# Mutating a nanobody against a YlxP-like protein

The target is a YlxP-like protein from the Terrabacteria group.

Target sequence: MIVAACMVTLRLPGIRSLKEKRSIVKSLLGRMRNRFNVSVTEVDAHDNHGRAVIGIACVSGSGDYVEGQIQAVLRWIEEERPDLEILAADIELL

Starting nanobody, numbered sequentially: EVQLVESGGGVVQPGGSLRLSCAASGFTSRFKLMYWYRQAAGIERELIASISYFGKTNYVDSVKGRFTISRDNSENTMYLQMNSLRAEDTGLYYCATDPSRSPDENLVWGQGTLVTVSS

Every structure and binding outcome here is computed, and none is measured.

## CDR2 and CDR3 contacts

Problem 1. Binder K56 hydrogen-bonds to the target's P82 backbone. Binder R101 lies against target M7, T9 and D90 and forms a salt bridge with D90, while binder S102 grazes target R51. Could K56F+R101Y+S102W boost binding?

Solution. No, predicted binding drops sharply, and the starting design remains the current lead. No reliable pose emerges. Trading polar contacts for bulky rings may be responsible, but no single mutation can be blamed.

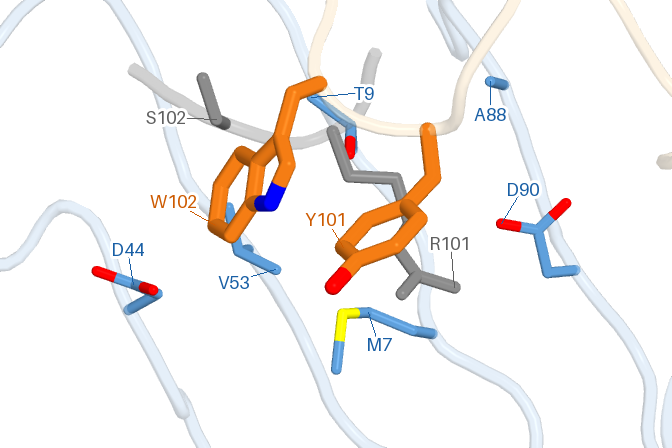
R101Y+S102W, with old side chains in gray, new ones in orange, and target residues including M7, T9 and D90 in blue. Here and below, any dashes link polar atoms that lie close in one sampled model; some don't hold up in repeat predictions, and the text doesn't count them.

Problem 2. Binder D98 rests on target L87, and binder R101 pairs with target D90. What happens to affinity when D98Y+R101V is introduced?

Solution. Predicted affinity rises, and this mutant becomes the current lead. Y98 contacts target L87 and R51, hydrogen-bonding to the latter. V101 gives up the salt bridge but sits against target M7, A88, A89 and D90, keeping a backbone hydrogen bond to T9. Binder P103 also gains contact with target V53. Better nonpolar packing on these strands probably helps, though the mutations share the credit.

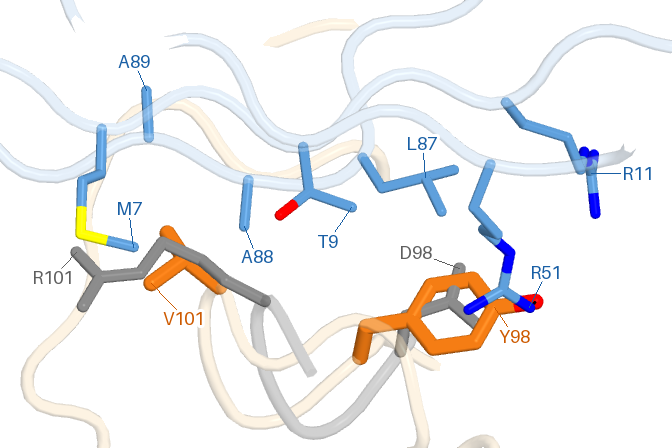
D98Y+R101V near target M7, T9, R51, L87 and A88.

## Aromatic residues along the target helix

Problem 3. Binder F54 lies against target L74, R75 and E78. Does F54Y render the nanobody less effective at binding?

Solution. No, it is predicted to be about equally effective, and the current lead keeps F54. Y54 still touches target L74 and R75 and exchanges the E78 contact for a hydrogen bond to Q71. The ring common to both residues probably does most of the work.

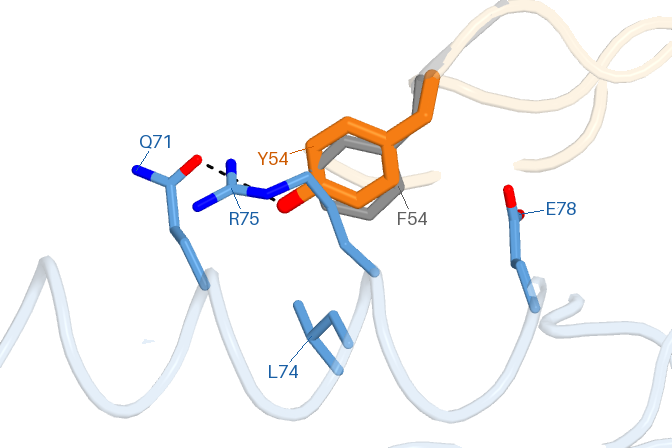
F54Y beside target Q71, L74, R75 and E78.

Problem 4. Binder F31 nestles among target Q71, L74, A89 and I91, where helix meets strand. Is F31L a gain or a loss for binding?

Solution. Seemingly a wash in the predictions, so F31 stays. L31 loses target Q71 and L74 but retains A89 and I91. It forms a backbone hydrogen bond with target A89 as binder R30 loses its own. A smaller hydrophobic side chain appears sufficient.

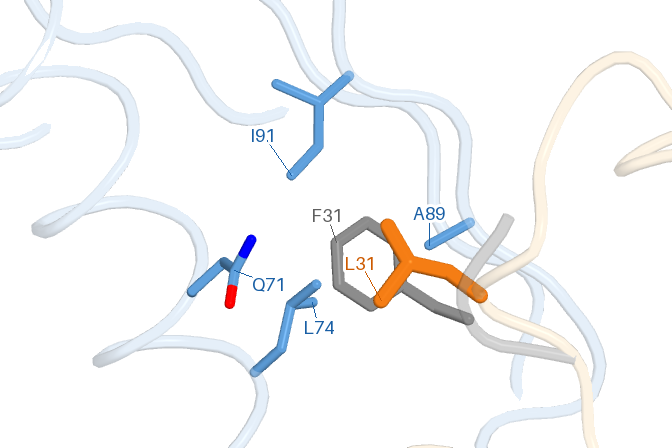
F31L among target Q71, L74, A89 and I91.

## CDR1 and its neighbors at the target strand

Problem 5. Binder K32 only brushes target L87 and A88, while binder S52 hydrogen-bonds to target E78. Could K32H+S52V strengthen binding?

Solution. No, modelled binding is far weaker, and the mutant is dropped. It has no dependable pose to inspect. Valine lacks the hydroxyl that bonds to target E78, a plausible cause, although H32 may contribute.

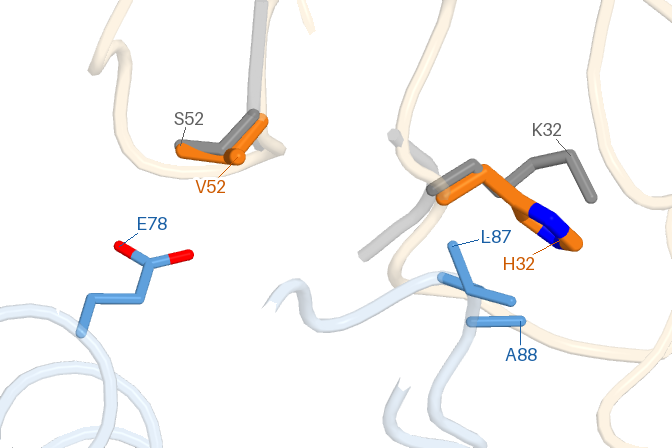
K32H+S52V with target E78, L87 and A88.

Problem 6. Binder K32 still makes only glancing contact with target L87 and A88. What happens to affinity with K32N?

Solution. Computed affinity rises, and N32 enters the current lead. Asparagine touches the same residues just as lightly, so the contacts do not explain the gain.

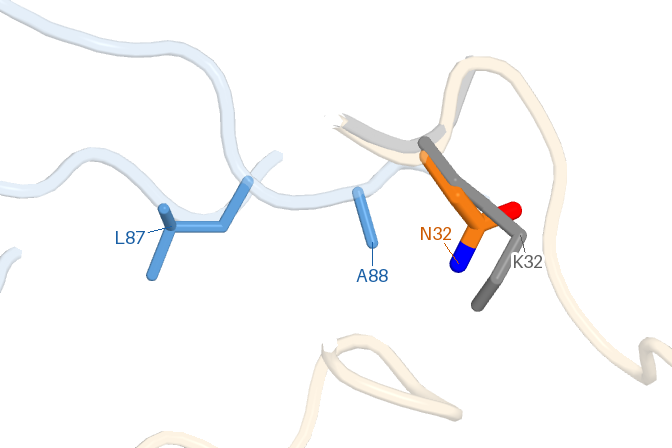
K32N beside target L87 and A88.

Problem 7. In the current lead, S29 skims target A88, A89 and D90. Does S29D make the binder less effective?

Solution. Yes, it is predicted to bind less well, so S29 stays. D29 presses against target D90, and the neighboring negative charges probably repel each other.

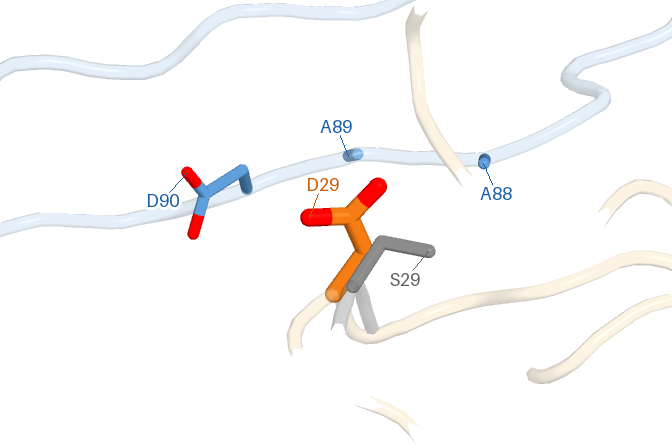
S29D near target A88, A89 and D90.

Problem 8. Binder L33 contacts target E85 and L87 and pairs with the L87 backbone. Binder T28 and S102 graze target D90 and T9, respectively. Is T28V+L33Q+S102T a gain or a loss?

Solution. It is a predicted gain, and all three mutations join the current lead. Q33 preserves leucine's contacts and adds a hydrogen bond to target E85. V28 has no lasting contact, and T102 brushes target T9 and R51. Hydrogen bonds also appear from binder Y35 to target E85, and from binder S29 and the R30 backbone to target D90. This richer polar network may explain the gain, but no mutation is tested alone.

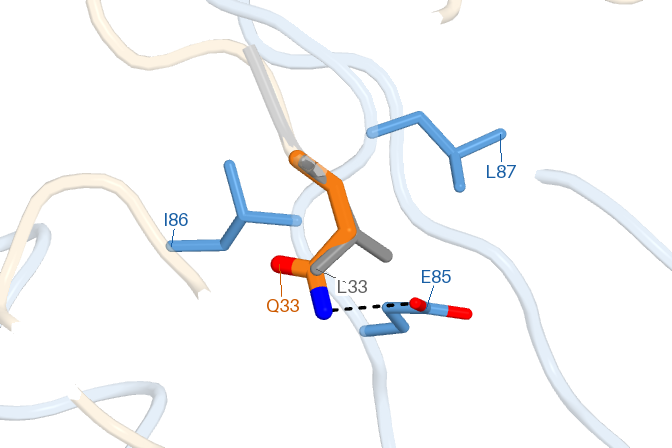
L33Q alongside target E85, I86 and L87.

Problem 9. Binder F31 touches target Q71, L74, A89 and I91, while binder Q33 and Y98 hydrogen-bond to target E85 and R51, respectively. Could F31Y+Q33R+Y98E boost binding?

Solution. No, it is expected to reduce binding, and the current lead stands. Y31 bonds to target Q71 but leaves L74. R33 bonds to the target's I86 backbone instead of E85, and E98 retains only target L87. Binder Y35 also loses target E85, although binder N58 gains a bond to it. The new bonds apparently fail to repay those lost.

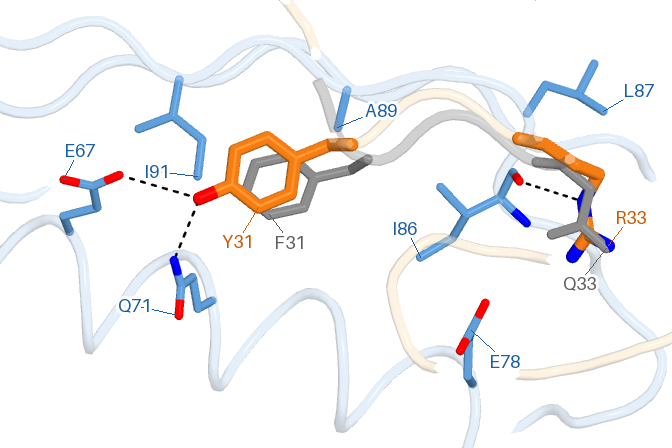
F31Y+Q33R with target Q71, I86, L87, A89 and I91.

Problem 10. The ring of binder F31 covers target Q71, L74, A89 and I91. What happens to affinity when F31D is introduced?

Solution. Predicted affinity falls steeply, and F31 is kept. No convincing pose is found. Since leucine is tolerated here, the likely trouble is placing a charge on a largely nonpolar patch, where little compensates for the water it must shed.

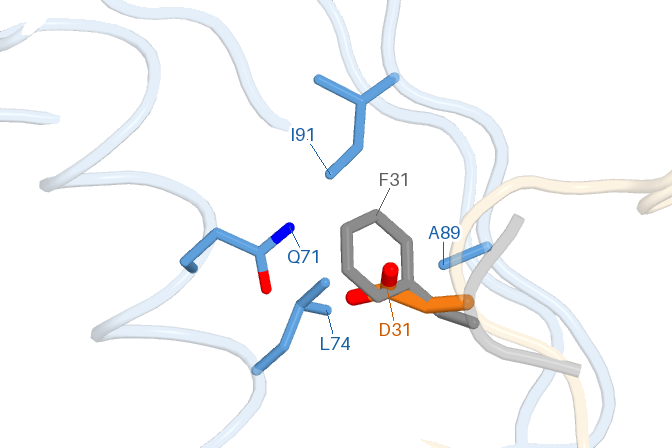
F31D amid target Q71, L74, A89 and I91.

## CDR3 and the surrounding loops

Problem 11. Binder Q33 hydrogen-bonds to target E85, and binder K56 touches target E78 and P82. Binder P103 rests on target D44 and V53, its backbone bonding to target R51. Does Q33L+K56R+P103F render the binder less effective?

Solution. Yes, modelled binding weakens, and the current lead is unchanged. L33 cannot hydrogen-bond to target E85, and binder Y35 loses that partner too. R56 adds a bond to the target's L84 backbone but leaves E78, while F103 trades target V53 for A45. The thinner network around target E85 is one plausible cause.

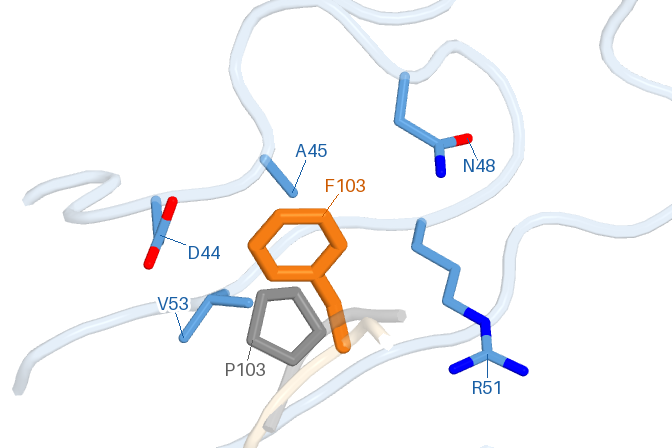
P103F near target D44, A45, R51 and V53.

Problem 12. Binder R30 forms a salt bridge with target E67, and its backbone bonds to target A89 and D90. Binder P103 contacts target D44, R51 and V53. Would you call R30K+P103N a gain or a loss?

Solution. The prediction points to a loss, so neither mutation is kept. K30 preserves the salt bridge without the backbone bonds, and N103 touches only target A45. Conserving the charge seems insufficient when the fit of both loops changes.

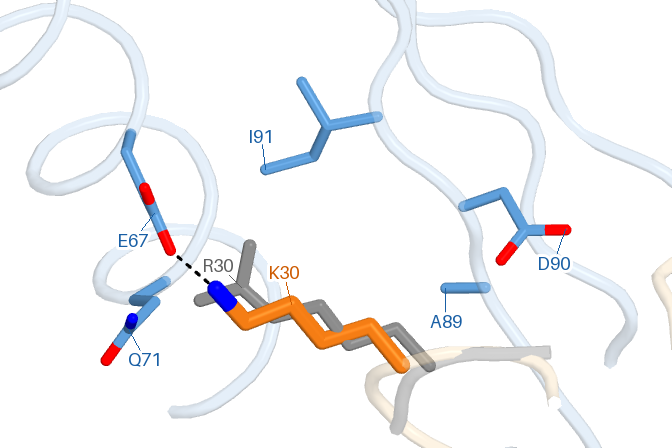
R30K with target E67, A89 and D90.

Problem 13. Binder Y98 lies against target L87 and hydrogen-bonds to R51, while binder P103 meets target D44, R51 and V53. Could Y98I+P103Y improve binding?

Solution. No, computed binding declines, and the mutant is set aside. I98 keeps only target L87, and Y103 lies on target A45 and V53. Neither position now bonds to target R51, which may account for the decline.

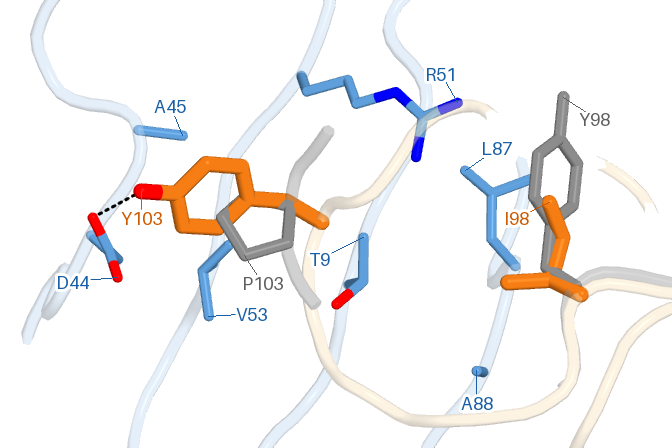
Y98I+P103Y near target A45, R51, V53 and L87.

Problem 14. Binder F31 occupies the patch around target L74 and I91, binder Y98 contacts target R51 and L87, and binder V101 covers target M7, A88 and A89. What happens to affinity with F31Y+Y98E+V101S?

Solution. Predicted affinity falls a long way, and the current lead holds. Y31 adds hydrogen bonds to target Q71 and A89, as S101 does to target M7 and D90. However, E98 loses target R51, and binder Q33 and Y35 lose their bonds to target E85. Because polar groups already bond to water, the new bonds may repay little of these losses or of valine's hydrophobic burial.

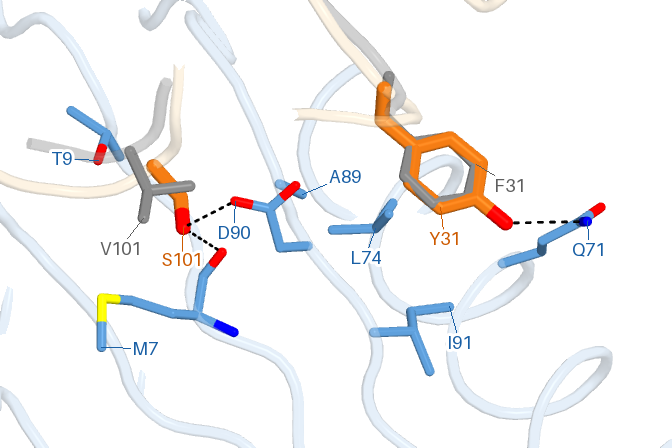
F31Y+V101S with target M7, Q71, L74, A89 and D90.

## Around CDR2

Problem 15. Binder K56 touches target E78 and hydrogen-bonds to the P82 backbone, while binder P103 sits on target D44 and V53. Does K56W+P103W make binding less effective?

Solution. Yes, according to the predictions, and neither mutation is carried forward. W56 touches target P82 but loses the hydrogen bond and the E78 contact. W103 keeps proline's contacts and adds target A45 and N48. The wider footprint may not offset losing lysine's bond or proline's rigidity.

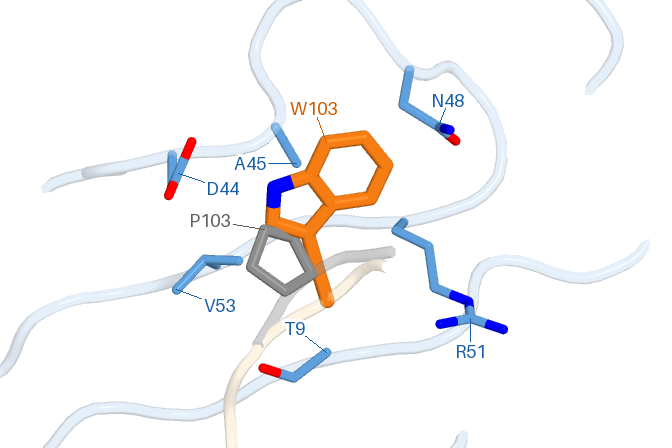
P103W among target D44, A45, N48, R51 and V53.

Problem 16. Binder S52 hydrogen-bonds to target E78, and binder F54 leans on target L74, R75 and E78. Is S52N+F54H a gain or a loss?

Solution. It is a large predicted loss, and the current lead is retained. Without a trustworthy pose, the cause is uncertain. Asparagine may be too long to reproduce serine's bond, and the more polar histidine may suit target L74 poorly.

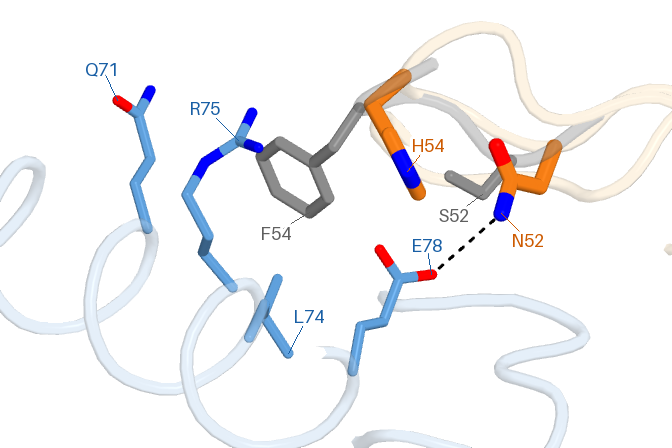
S52N+F54H beside target Q71, L74, R75 and E78.

## The whole interface

The best design is the mutant from Problem 8, which carries T28V+K32N+L33Q+D98Y+R101V+S102T relative to the start. It is predicted to bind far better than the starting design, with a confidently modelled interface.

Final sequence: EVQLVESGGGVVQPGGSLRLSCAASGFVSRFNQMYWYRQAAGIERELIASISYFGKTNYVDSVKGRFTISRDNSENTMYLQMNSLRAEDTGLYYCATYPSVTPDENLVWGQGTLVTVSS

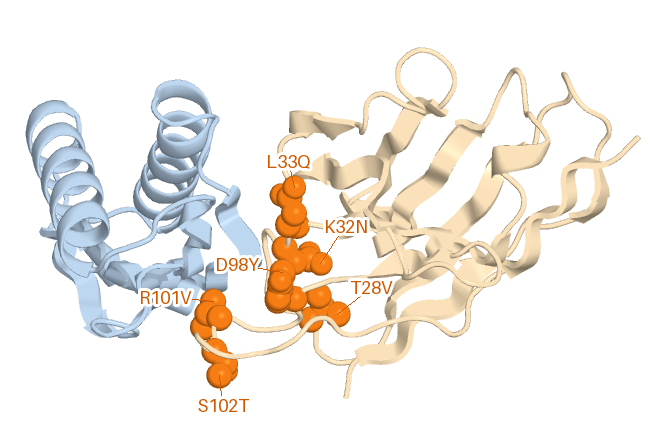
The final complex, with the target in pale blue, the binder in pale orange and side chains that differ from the start as orange spheres.

The predictions favor a binder whose backbone at positions 30 and 33 pairs with the target strand at A89 and L87, flanked by nonpolar packing. That means phenylalanine or leucine at binder position 31, phenylalanine or tyrosine at 54 against the helix, and the combination of Y98, V101 and P103 over the strands.

They also favor matched polar partners: binder R30 for target E67, binder Q33 and Y35 for target E85, binder S52 for target E78, and binder K56 for the target's P82 backbone. CDR3 should keep its hydrogen bonds to target R51. Asparagine is preferred to lysine at binder position 32, for reasons that remain unclear.

The clearest thing to avoid is aspartate at binder position 31, on the hydrophobic patch, or at 29, beside target D90. Replacing binder S52, K56, Y98 or P103 also fares poorly in the predictions, though that evidence comes only from combined mutations.